User: My target is the bacterial UPF0235 protein Acid_4414: MARLTVRVHPRARRSEITGRLGDAWKLALAAPPVDGKANDECVRFLAGWAGVPRSRVRIVTGLTSRIKVVEIEGVPQEDLERRLKASP

The starting binder is a nanobody, numbered sequentially along its chain: QVQLVESGGGSVQAGGSLRLSCAASGNILSFTAMGWFRQAPGKEREGVAALSVGFRVTYYADSVKGRFTVSLDNAKNTVYLQMNSLKPEDTALYYCAAVRMFDGDDILGPGGYDYWGQGTQVTVSA

This is the structural model for those sequences.
Amino acid sequence: MARLTVRVHPRARRSEITGRLGDAWKLALAAPPVDGKANDECVRFLAGWAGVPRSRVRIVTGLTSRIKVVEIEGVPQEDLERRLKASP
Amino acid sequence: QVQLVESGGGSVQAGGSLRLSCAASGNILSFTAMGWFRQAPGKEREGVAALSVGFRVTYYADSVKGRFTVSLDNAKNTVYLQMNSLKPEDTALYYCAAVRMFDGDDILGPGGYDYWGQGTQVTVSA
Repeated sequence: MARLTVRVHPRARRSEITGRLGDAWKLALAAPPVDGKANDECVRFLAGWAGVPRSRVRIVTGLTSRIKVVEIEGVPQEDLERRLKASP
Repeated sequence: QVQLVESGGGSVQAGGSLRLSCAASGNILSFTAMGWFRQAPGKEREGVAALSVGFRVTYYADSVKGRFTVSLDNAKNTVYLQMNSLKPEDTALYYCAAVRMFDGDDILGPGGYDYWGQGTQVTVSA
């Protein structure tokens, strides 16, 4: 079970991890910031990025905030951090 | 354009082993999921083994757990399927598949994959 903190930026042209911001990662989302659409896109994108089923990804805090903590089931924390640091 | 080329198929007696290889023409790290699928005559294509490329988390069909191992070699740009304790029921055409951004609930479902090889035949005789 791994956790990452993201700062989300809705209304992007495409969803992507755009860089680091302190202990958080900047996450552009191709979704409006309304009615849970940004949250749905956050889960969809991170599941796809991780190559895991959507059911393995959930937002544990920050459902109404730009700062979210996301949990990925079945992935060790060390592996998540290594992948994020290696990402361009 | 990406191409996937399977190799390593052949005929083997029950209880034997084979290792399949799937060589990618493009950067294998550009995919988020890769997997092995098989199709026997008259049957639907089914997922056998898959992995998350970035995390190397592996998934197996119940029928092959403990016998098959999927692995990735970044340096050779290749995914492998080690098949041990083969049974006649494993006879099928085996395909390698990949996707750049996995989107779905079942990583062993063929519908989640965009790139496919042409397949390599595995025949297991009693």

Where is the site?

Model: It spans helical target residues within R44–A50, R54–R56 and D79–A86, plus loop residues G51–P53, E73–V75 and S87. The starting nanobody has no reliable pose. All structures and effects here come from comparing computer-predicted complexes, with nothing measured.

User: Is M101F, in CDR3, an improvement on the start?

Model: Yes, a predicted improvement. A defined pose emerges, with F101 against the target's R44, F45, G48 and W49. A flat ring plausibly suits this aromatic patch, where glycine leaves the helix surface open. This becomes the template, the best design so far, on which the next round builds.

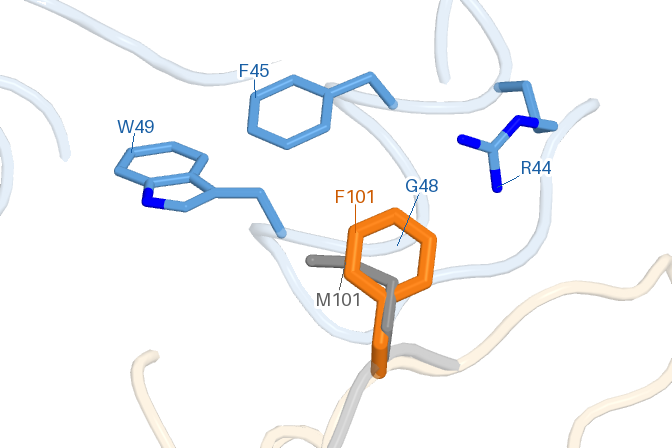
M101F beside target R44, F45, G48 and W49, with the old side chain gray, the new one orange and target residues blue. Each close-up shows one of several predicted models, with close polar atoms joined by dashes; a bond that most other predictions lack is treated as absent in the text.

User: True or false: F101Y would boost predicted affinity.

Model: False; predicted affinity drops sharply. One added hydroxyl leaves the model unable to place the binder reliably, suggesting that the patch tolerates a polar ring tip poorly. F101 stays.

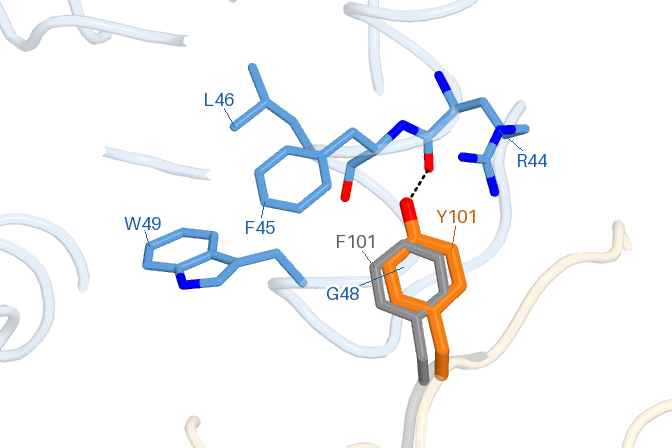
F101Y with target R44, F45, L46, G48 and W49.

User: I'm tempted to drop G54H, in CDR2. Would I miss a better binder?

Model: Yes, keep it; it is predicted to bind better. Glycine only grazes the target's R83, whereas histidine offers a ring for it to rest against. The binder's F102 also gains a backbone-to-backbone hydrogen bond with target G48. H54 joins the template.

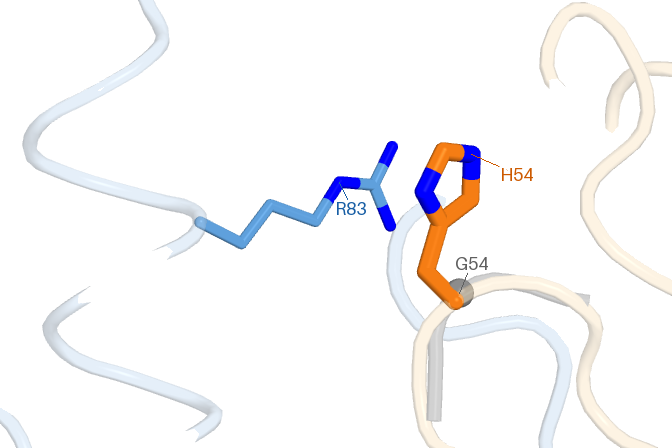
G54H beside target R83.

User: Any binding benefit from F101S?

Model: None; it's a predicted liability. Phenylalanine covers target F45, G48 and W49, while serine merely brushes the last two. It is probably too small and polar for this patch.

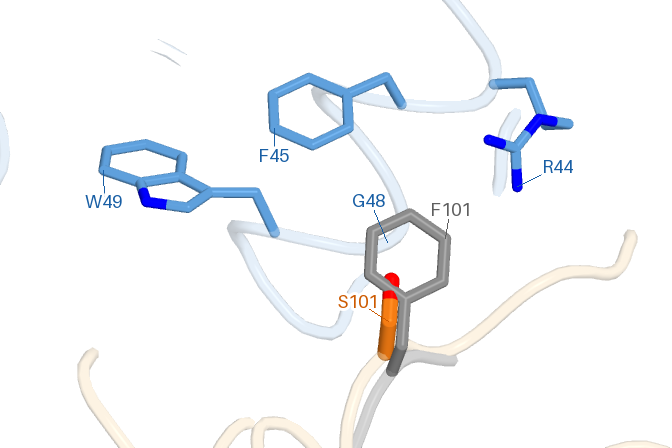
F101S with target R44, F45, G48 and W49.

User: Assess whether D105G, in CDR3, is likely to gain or lose affinity.

Model: It is predicted to lose affinity. Aspartate only skims target P53 and R54, and glycine just P53. The larger changes lie elsewhere: binder S52 gains contact with target G51, but F102 loses its bond to target G48, and D103 its salt bridge and packing with target R44. Glycine may loosen the loop presenting them.

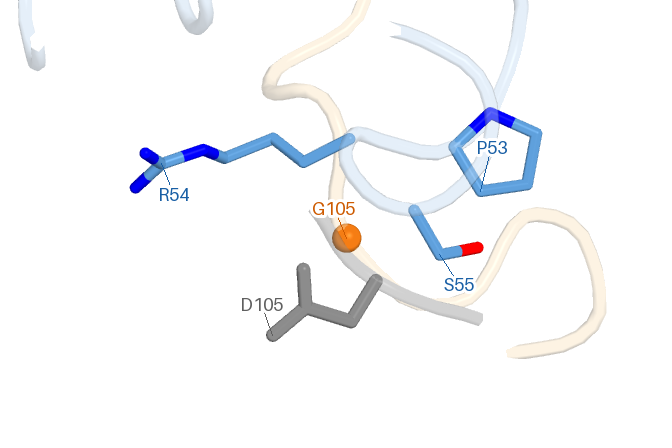
D105G near target P53, R54 and S55.

User: After A33D, H54D, F55L and F102Y together, how well does it bind?

Model: Far less well, by prediction, with no dependable pose. In the template, A33 grazes target G51, H54 meets R83, F55 fills a largely hydrophobic patch, and F102 contacts G48 and V52. Added charge or reduced nonpolar contact could be responsible, but no single substitution can be blamed.

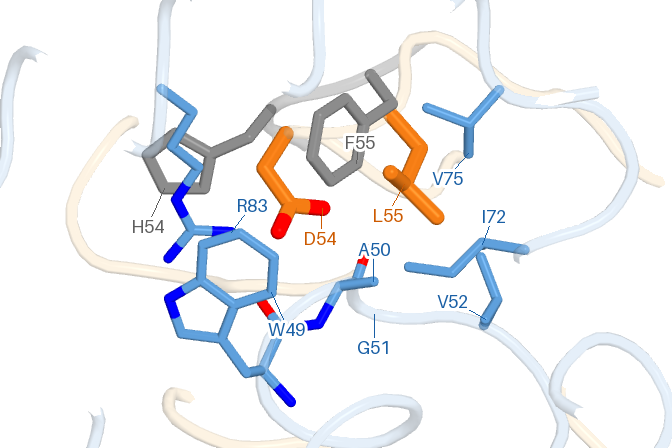
F55L and H54D, with the variant laid onto the earlier design's pose, near target W49, A50, V75 and R83.

User: Is F55N alone an improvement over the template?

Model: No, it's a large predicted step backward. The binder's F55, in CDR2, nestles among target W49, A50, V75, D79, L80 and R83. With asparagine the pose becomes uncertain, probably because a small polar amide cannot replace that broad hydrophobic contact.

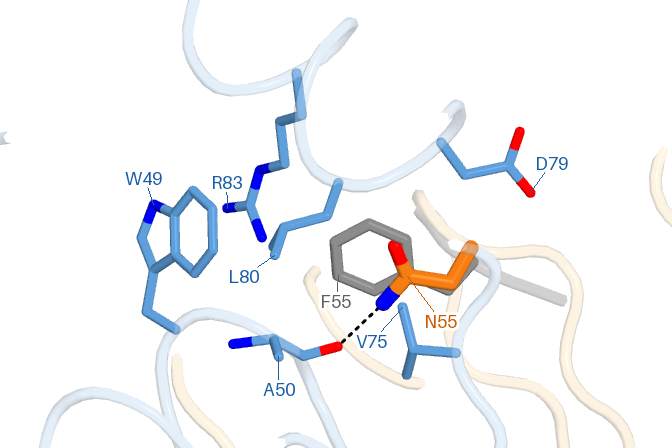
F55N among target W49, A50, V75, D79, L80 and R83.

User: True or false: T32V, in CDR1, would raise predicted affinity.

Model: True, predicted affinity goes up. Threonine hydrogen-bonds to the backbone of target G48; the similarly sized valine lies against G51 instead. Nonpolar contact seems worth more here than that bond. V32 enters the template.

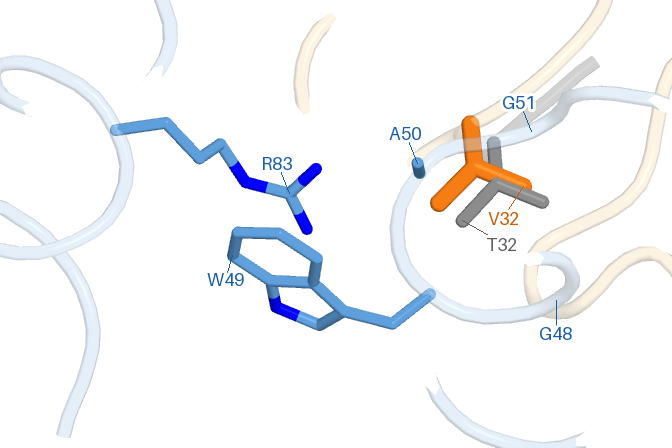
T32V near target G48, W49, A50 and G51.

User: Would skipping F55S mean missing a better binder?

Model: No, drop it; predicted binding declines. Of the target residues around phenylalanine, serine keeps only V75, and binder S52 shifts its hydrogen bond from the backbone of target A50 to G51. Lost hydrophobic coverage is again the likely cost.

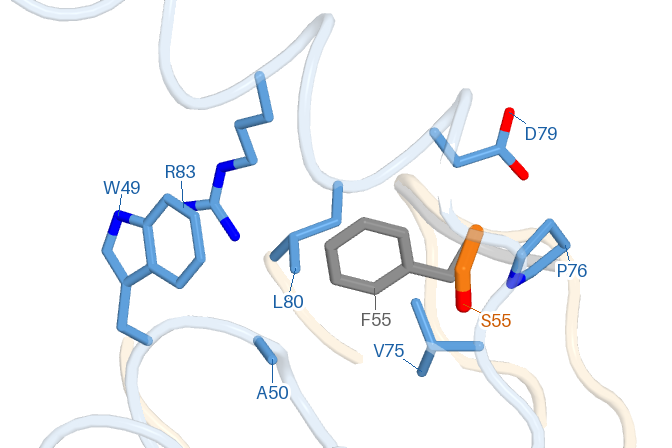
F55S with target W49, A50, V75, L80 and R83.

User: Does Y59W, in CDR2, bring any binding benefit?

Model: Yes, a predicted benefit. Tyrosine sits against target P53, while the broader tryptophan also reaches V52 and R56, plausibly burying more surface. Binder F102 additionally meets target G51. W59 is carried forward.

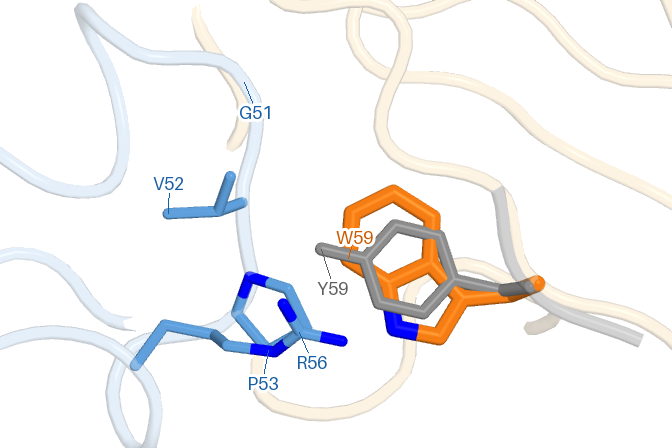
Y59W beside target V52, P53 and R56.

User: Is V57L, in CDR2, likely to gain or lose affinity?

Model: Likely neither; predicted affinity holds. Valine lightly touches target R56, G74 and V75. Leucine settles against R56 and G74, but binder F102 loses contact with target G51 and P53, perhaps cancelling the gain. The template keeps V57.

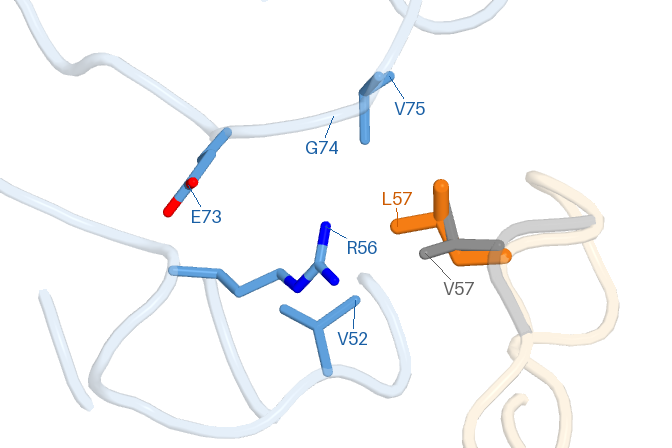
V57L near target R56, G74 and V75.

User: After A33T, in CDR1, how well does it bind?

Model: About as well as before, the model suggests. Threonine turns alanine's faint contact with target G51 into a hydrogen bond to its backbone. Binder I107 gains target V52, while V32 loses target W49, so the changes may balance. The template is unchanged.

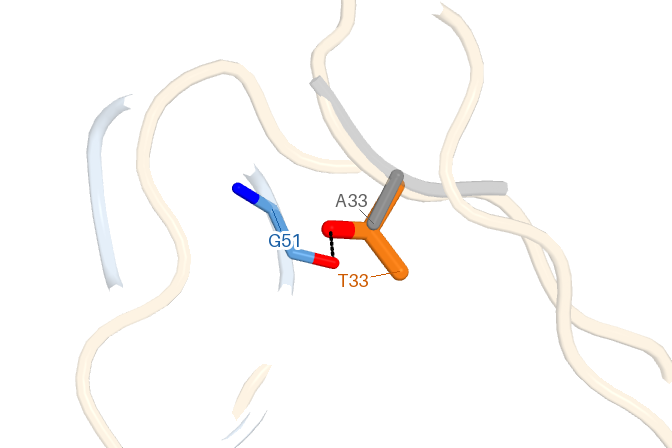
A33T beside target G51.

User: Is F101Y an improvement when made on the current template?

Model: No, it's a large predicted step backward. This time tyrosine keeps the ring's contacts and hydrogen-bonds to target R44 and the backbone of R44 and F45. However, binder V32 and F55 both lose target W49. Accommodating the hydroxyl may disturb the surrounding fit more than those bonds repay.

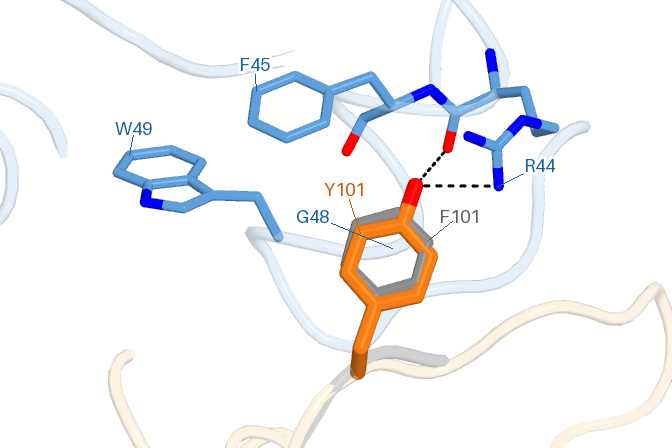
F101Y with target R44, F45, G48 and W49.

User: True or false: D103Y, in CDR3, would boost predicted affinity.

Model: False; predicted affinity goes down. Aspartate forms salt bridges with target R44 and R54, whereas tyrosine finds no lasting contact. These arginines appear to favor a negative charge over extra bulk.

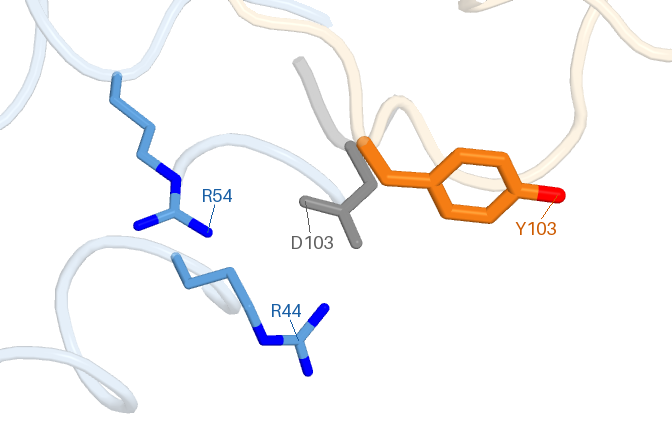
D103Y near target R44 and R54.

User: I'm tempted to leave out I107Y, in CDR3. Would I miss a better binder?

Model: No, leave it out; predicted binding falls steeply. Isoleucine rests on target P53. Tyrosine moves to G51 and V52, hydrogen-bonding to the latter's backbone. Binder D105 gains target R54 and S52 switches its bond from target A50 to G51, but F55 loses target W49 and W59 loses target R56. The bulkier ring may push CDR2 out of place.

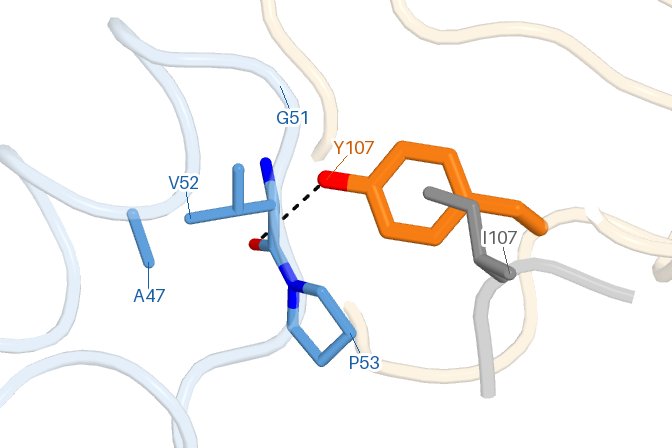
I107Y near target G51, V52 and P53.

User: Any binding benefit from F55Y?

Model: None; the model marks it as a liability. Tyrosine retains target A50, V75, D79 and L80 and hydrogen-bonds to R83, but neither it nor binder V32 lies against target W49 any longer. Even on a ring, polarity seems to suit this patch poorly.

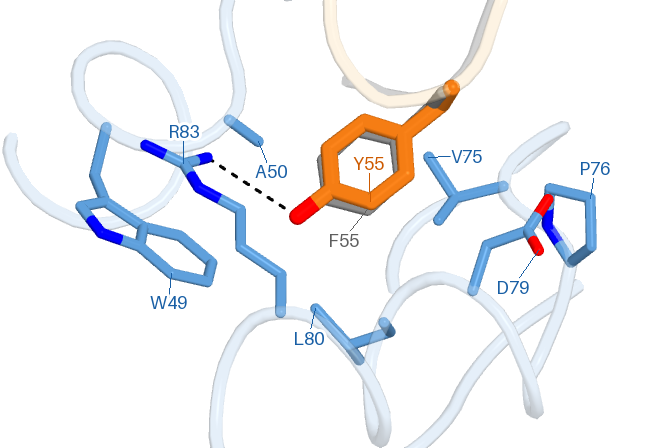
F55Y among target W49, A50, V75, D79, L80 and R83.

User: Assess whether V57I is likely to gain or lose affinity.

Model: Neither; affinity is expected to hold. Isoleucine trades valine's light touches on target R56, G74 and V75 for firmer contact with G74 alone. The position appears indifferent among these aliphatic side chains, and V57 stays.

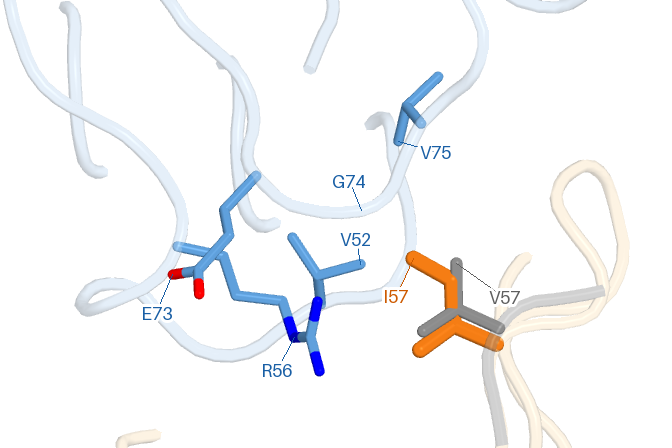
V57I near target R56, G74 and V75.

User: After A33T, V53T, H54W and V57L together, how well does it bind?

Model: Better than before, by prediction, and all four enter the template. W54 extends histidine's contact with target R83 to A86 and S87. T33 bonds to the backbone of target G51, L57 meets R56 and G74, and binder position 53 still has no steady contact. Binder I107 gains target V52, while V32 and F55 lose target W49, and S52 its bond to target A50.

A33T and V57L were each neutral alone, so tryptophan's wider reach is a plausible contributor, but this round cannot assign credit. It also shows that losing those W49 contacts need not sink a design.

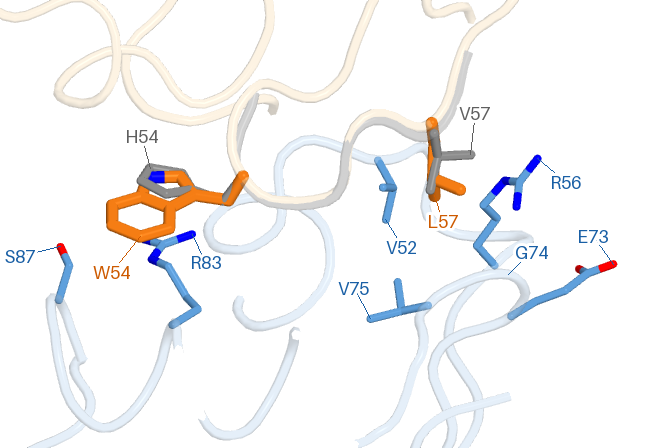
V57L and H54W with target R56, G74, R83 and S87.

User: Which design is best overall?

Model: That four-substitution variant, which has a confident modelled interface and is predicted to bind far better than the start. It carries T32V, A33T, V53T, G54W, V57L, Y59W and M101F.

Its sequence is: QVQLVESGGGSVQAGGSLRLSCAASGNILSFVTMGWFRQAPGKEREGVAALSTWFRLTWYADSVKGRFTVSLDNAKNTVYLQMNSLKPEDTALYYCAAVRFFDGDDILGPGGYDYWGQGTQVTVSA

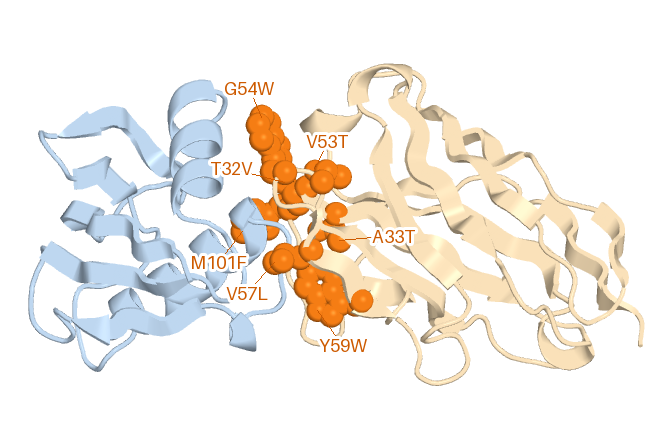
The whole final complex, with the target pale blue, the binder pale orange and side chains that differ from the start as orange spheres.

User: What does this target want from a binder?

Model: The predictions favor two phenylalanine anchors: binder F101 against target R44, F45, G48 and W49, and binder F55 against target A50, V75, D79, L80 and R83. Around them, they favor a ring at binder position 54 beside target R83, W59 across target V52, P53 and R56, and nonpolar V32 at target G51. In CDR3, the favored design keeps F102 bonded to the backbone of target G48, acidic D103 paired with target R44, and aliphatic I107 on target V52 and P53. Binder position 33 accepts alanine or threonine, and 57 accepts valine, leucine or isoleucine.

The predictions argue against small polar residues or tyrosine at either anchor, glycine at 105, and tyrosine at 103 or 107. Overall, they reward well-fitted nonpolar contact and the salt bridge more consistently than added hydrogen bonds.